# Designing a nanobody against an Asp23/Gls24 family protein

The target was an Asp23/Gls24 family envelope stress response protein from Actinomycetes.

Target sequence: MSTPDAVAIERAVRAVPGVGAMHAGPHGTASSFTADGRIWGVRIAPDAIDIHVTSYPGLDLQALGKAVRAAVLAVAGDYAGKVRVHIEDLVEPDDLASDAGQPSPGRTS

Starting nanobody, numbered sequentially along the chain: QVQLVESGGALVQPGGSLRLSCAASGFWFDIVLVRWYRQAPGKEREWVAGMALGVPITSYEDSVKGRFTISRDDARNTVYLQMNSLKPEDTAVYYCNVLSDEQYWGQGTQVTVSS

The predicted pose of the binder on its target:
């Protein structure tokens, strides 16, 4: 299978410690469609996979981005494009538990 | 700088098993991803297995799933590929690949599965 699996990618990204939630990106367009619905925060193209997430505060964001990229590549098979990680916002874990829902479109704070 | 040396490649009969090793020297703590690739004569290099370090994620190409197992030994800075139920189509040069700030490749180890 040469095409990456967006469900597997989302699952791998969510497993990285410090990832808060998937994010729709600054324009609300970062998603993939699957048979089971829309996967937010994962956009797959021939030349790049773009991952959009929020992060818990106080983390080394470069290290987090590197870990997310590694998780994507671990499940992406022989995908030859770039993997780009966009950390869009910082969120508290309690806020995620109470505010779970559709990712916000556009730039959010 | 990371240097990788694969070993364990051999000639083996169909149905046999091998364990490949990939020993890393240099900066082990900076490695976040290890992968195995293989290249059969006249074919493009193809991905076989991957393991993220720091999260519980492994993945395998469909044709090897259930037969091959990637693992690691942090004390020896070594990654393994256990290959069971080997088939003639597994014949290839096997390469270790690791990711830190950059990607690093080993020189490869030959696996031949033949009667």

Every structure described here, and every rise, fall or lack of change in binding, was computed rather than measured.

## D30Y and S59L

The first mutant combined D30Y in CDR1 with S59L in CDR2, and predicted binding was greatly reduced. In the starting design, our template, D30 had no stable contact with the target, while S59 rested against the target's V75. The mutant could not be placed reliably. Leucine may have been too bulky beside V75, but the tyrosine could also have been responsible.

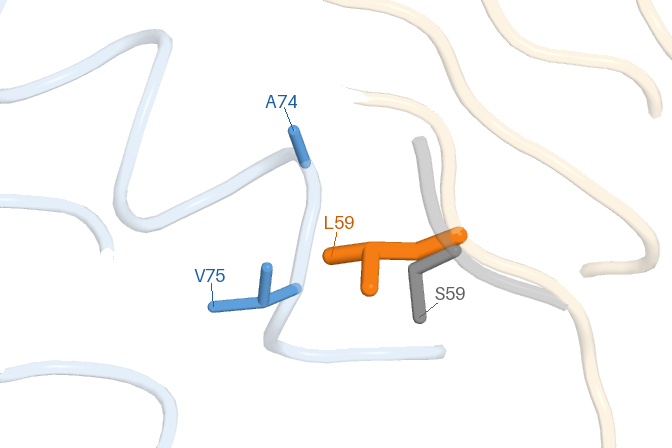
S59L near target A74 and V75, with the mutant overlaid on the template's pose, the old side chain gray, the new one orange and target residues blue. Here and below, any dashes link polar atoms that lie close in one sampled model; some don't hold up in repeat predictions, and the text doesn't count them.

## G50D

On its own, G50D in CDR2 sharply reduced predicted binding. The glycine had just grazed the target's A74, and with aspartate there was no trustworthy model of the complex. Glycine has no side chain, so the substitution probably forced both bulk and charge against a nonpolar patch of helix.

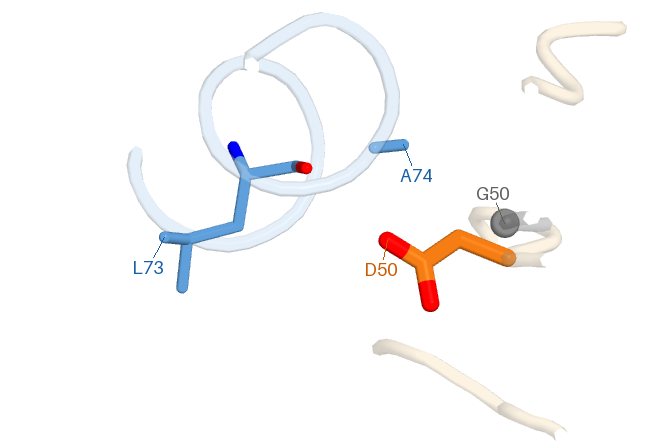
G50D with target L73 and A74.

## S100R

With S100R in CDR3, predicted binding was also heavily reduced. The serine had lightly touched the target's K66, whereas the mutant found no convincing pose. A long, positively charged arginine beside a lysine suggests repulsion or crowding.

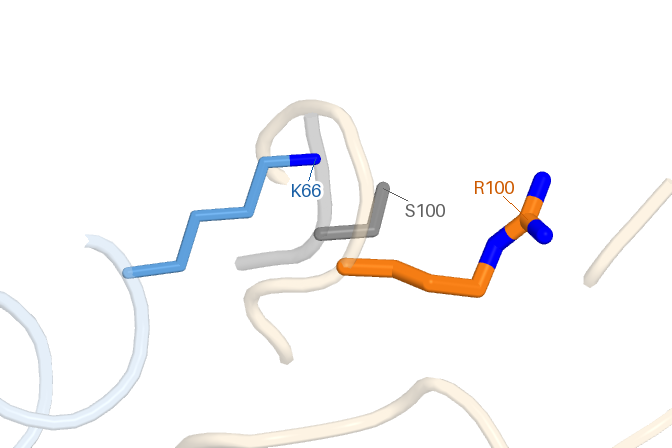
S100R beside target K66.

## G50A and D101Y

Pairing G50A with D101Y plainly reduced predicted binding, and left the pose uncertain. Alanine added a methyl group near the target's A74, while tyrosine removed the charge that let the nanobody's D101 form a salt bridge with target K66. Either could have done the damage.

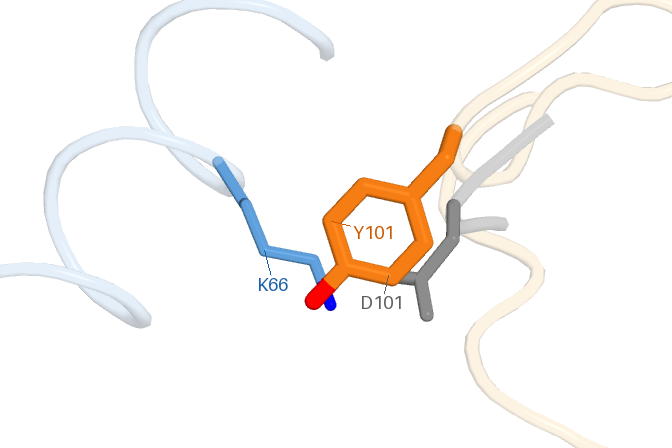
D101Y beside target K66.

## I57D

Next came I57D in CDR2, and predicted binding was reduced by a wide margin. Isoleucine had nestled against the target's helical A12 and A71; the aspartate mutant had no dependable placement. Alanines offer a carboxylate nothing in exchange for the water it sheds, so this spot probably needs a nonpolar partner.

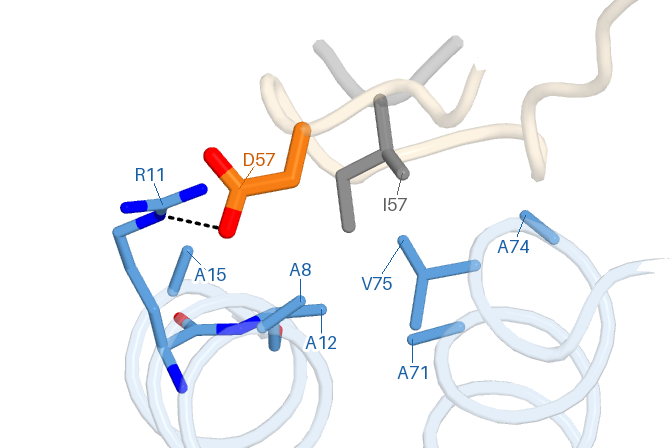
I57D among target A8, R11, A12, A15, A71, A74 and V75.

## G54E and D101E

G54E and D101E together left predicted binding essentially unchanged. The nanobody's G54 had skimmed the target's P17, and glutamate brushed both P17 and A67. At position 101, the longer acid preserved the salt bridge to target K66. Both seemed tolerated, but neither was carried forward from this mutant.

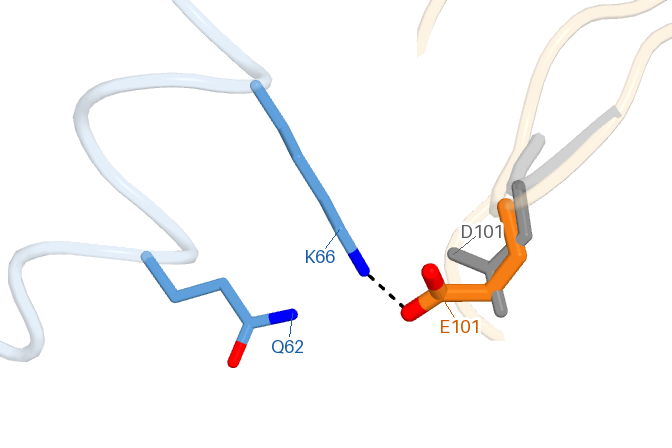
D101E with target Q62 and K66.

## D30S and R35G

Predicted binding was severely reduced by D30S with R35G, both in CDR1. D30 had no lasting target contact, and R35 only glanced off the target's L73, so these contacts hardly explain why the mutant lacked a reliable pose. Perhaps removing the arginine's side chain unsettled the nanobody's own binding face, although the pair was not separated.

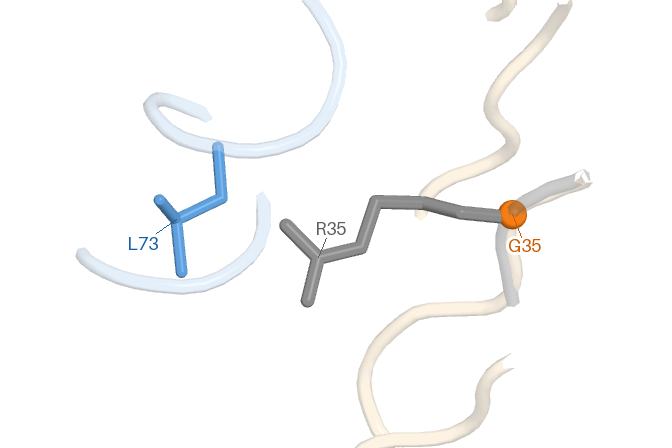
R35G near target L73, with the mutant superimposed on the template's pose.

## V55W and D101Q

For V55W with D101Q, predicted binding was strongly reduced. The nanobody's V55 had leaned on V16 in a target loop, and tryptophan may have been too large there. Glutamine, being neutral, could not keep D101's salt bridge to target K66. With no credible complex, the cause stayed unresolved.

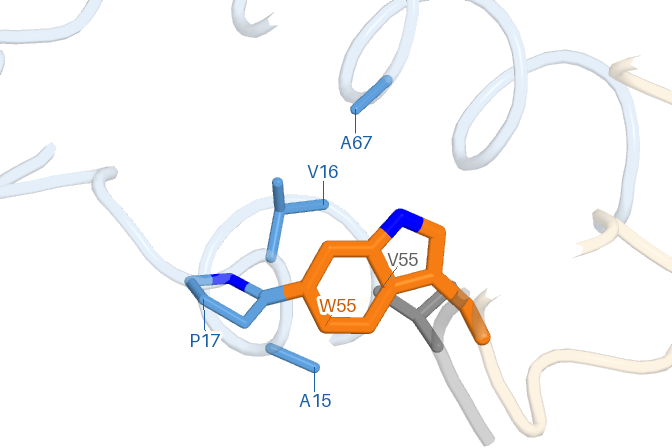
V55W among target A15, V16, P17 and A67.

## G50W and S100A

G50W with S100A gave greatly reduced predicted binding and no settled pose. The original residues had only faint contacts, G50 with target A74 and S100 with target K66. Alanine was a modest change, so I would suspect the tryptophan. Every mutant that put a side chain at position 50 lost ground, suggesting little room there, though only aspartate was tested alone.

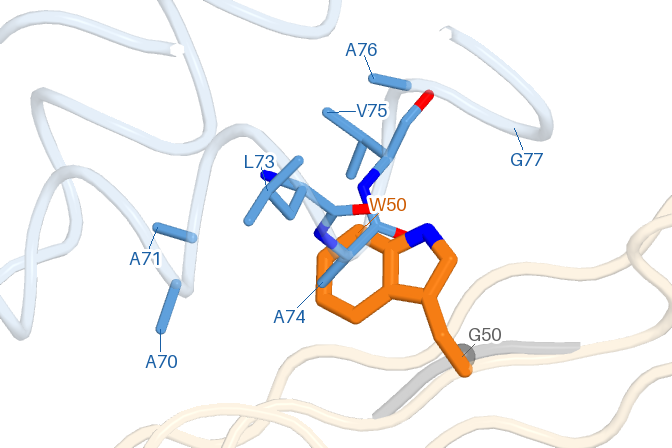
G50W overlaid on the template's pose, with target A70, A71, L73, A74, V75, A76 and G77.

## M51T and V55G

When M51T accompanied V55G, predicted binding was drastically reduced. The methionine had scarcely reached the target's A74, while the valine had lain against target V16. The mutant's placement was uncertain. Glycine removed a nonpolar side chain and may have loosened CDR2, but threonine might equally have disturbed the loop's support.

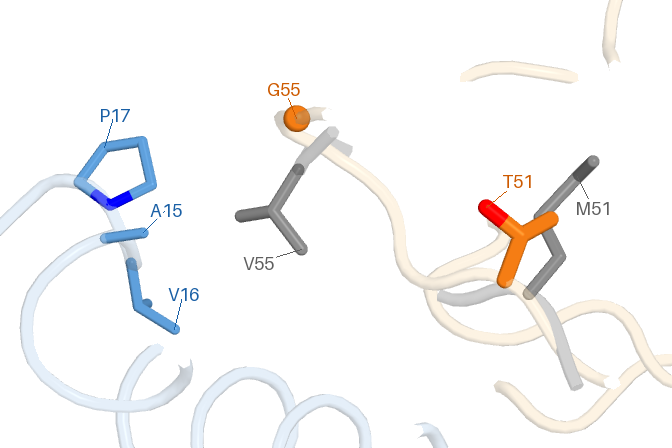
V55G and M51T, with target A15, V16 and P17.

## V32L

The single substitution V32L in CDR1 improved predicted binding. Valine had sat against the target's A70; leucine instead lay against K66, a turn away on the same helix. Lysine has a hydrocarbon stem beneath its charged tip, and the longer leucine may have made use of that surface. This mutant became the template.

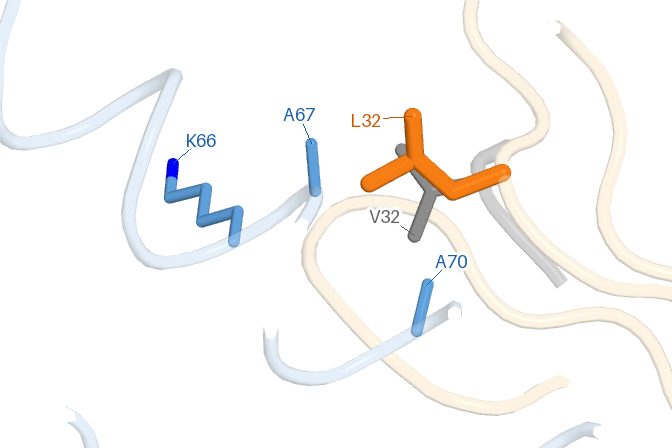
V32L with target K66, A67 and A70.

## I57V

On this template, I57V left predicted binding about the same. Valine met the target's A12 just as isoleucine had. Unlike the earlier aspartate, it kept the position nonpolar, which apparently mattered more than one extra carbon. The template retained isoleucine.

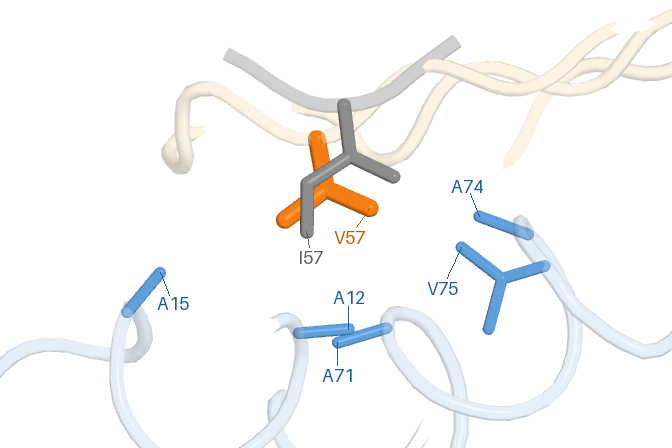
I57V among target A12, A15, A71, A74 and V75.

## L32I and S59N

Combining L32I with S59N reduced predicted binding steeply. In the template, L32 contacted target K66, and S59 both touched target V75 and hydrogen-bonded to the backbone of target A74. The mutant yielded no reliable complex. Isoleucine branches closer to the backbone than leucine and may have fitted poorly, or asparagine may have upset the hydrogen bond.

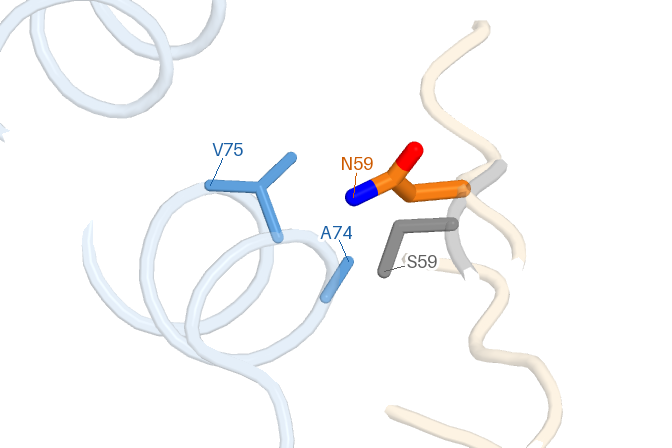
S59N beside target A74 and V75.

## L32I and R35G

L32I was then paired with R35G, and predicted binding was again much reduced. No dependable pose replaced the one in which L32 met target K66 and R35 grazed target L73. Each substitution had now appeared in two unfavorable mutants, which cast suspicion on both without isolating either.

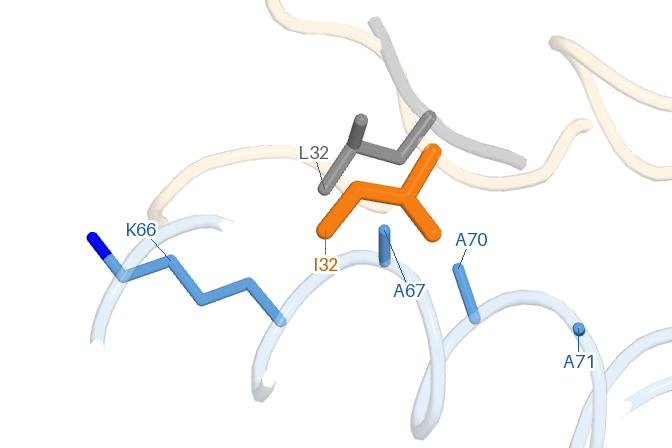
L32I superimposed on the template's pose, with target K66, A67, A70 and A71.

## V55A and S59D

With V55A and S59D, predicted binding was improved. Alanine still reached the target's V16, so a methyl group seemed sufficient there. Aspartate stayed against target V75, although serine's hydrogen bond to the A74 backbone disappeared. These contacts do not explain the gain, and neither substitution can claim it alone. Both entered the template.

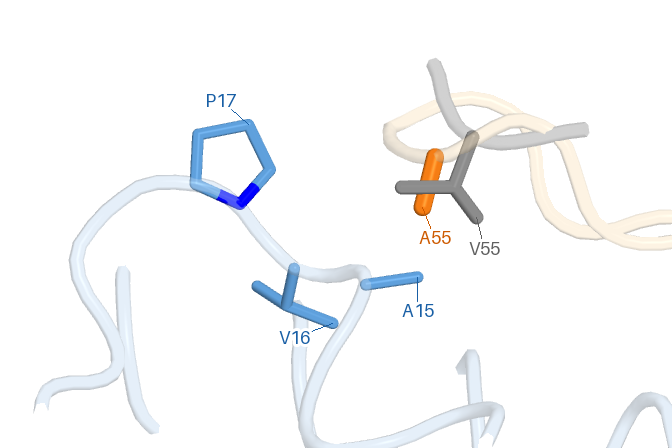
V55A with target A15, V16 and P17.

## G54E and I57V

Bringing G54E and I57V together improved predicted binding. Glutamate again added a light touch on target A67 to glycine's on P17. Isoleucine had been contacting target A12, A15 and A71; valine kept only A12, but the nanobody's neighboring P56 now settled against A15. CDR2 may therefore have reseated slightly. Both substitutions had appeared in neutral mutants, so the benefit may have depended on their pairing or on the altered template. Both were kept.

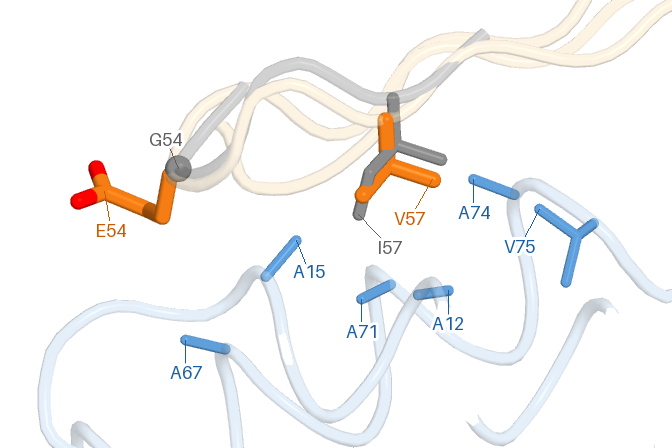
I57V and G54E, with target A12, A15, A67, A71, A74 and V75.

## L33A

Under L33A in CDR1, predicted binding was greatly reduced. Alanine still contacted the target's L73 and A74, as leucine had. Elsewhere, the nanobody's L32 gained target A70 and its R35 closed on target A74, while its A55 lost target V16. The smaller side chain probably filled this nonpolar patch less well and let the nanobody shift. The template kept leucine.

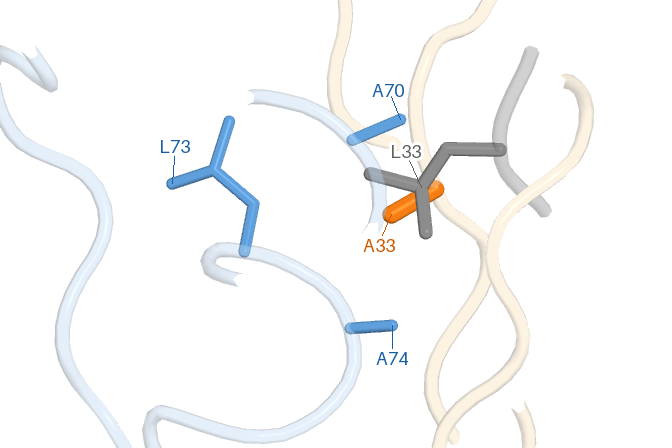
L33A with target A70, L73 and A74.

## The resulting nanobody and its target

The best design carried V32L, G54E, V55A, I57V and S59D. Its predicted binding was greatly improved over the start, and its interface was modelled with confidence.

Final sequence: QVQLVESGGALVQPGGSLRLSCAASGFWFDILLVRWYRQAPGKEREWVAGMALEAPVTDYEDSVKGRFTISRDDARNTVYLQMNSLKPEDTAVYYCNVLSDEQYWGQGTQVTVSS

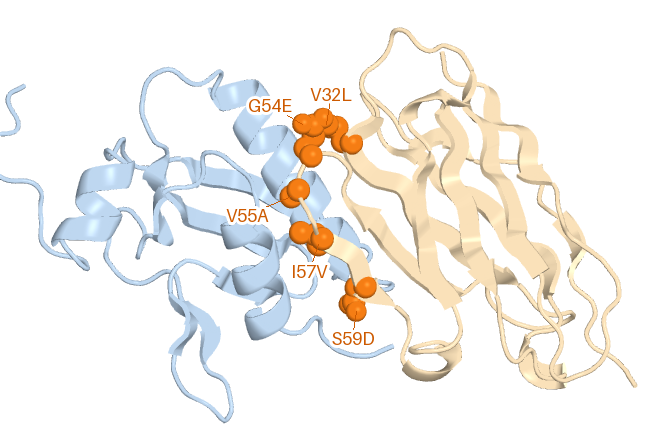
The whole final complex, with the target pale blue, the nanobody pale orange and side chains that differ from the start as orange spheres.

So what did this target want? The predictions favored nonpolar side chains of moderate size against its alanine-rich helices. In CDR1, that meant leucine at 32 against target K66 and a full-sized leucine at 33 against target L73 and A74. The framework's W47 lay on the target's G77 and D78, with a backbone hydrogen bond to D78, and was never varied.

In CDR2, the favored arrangement put compact A55, P56 and V57 against target V16, A15 and A12 respectively, with E54 alongside and D59 against target V75. An acid at nanobody position 101 seemed worth keeping, although its early salt bridge to target K66 was not among the final contacts.

The predictions argued most directly against aspartate at nanobody positions 50 or 57, arginine at 100 and alanine at 33. Less certainly, because the substitutions came in pairs, they discouraged other side chains at 50, isoleucine at 32, glycine at 35, tryptophan or glycine at 55, and leucine or asparagine at 59.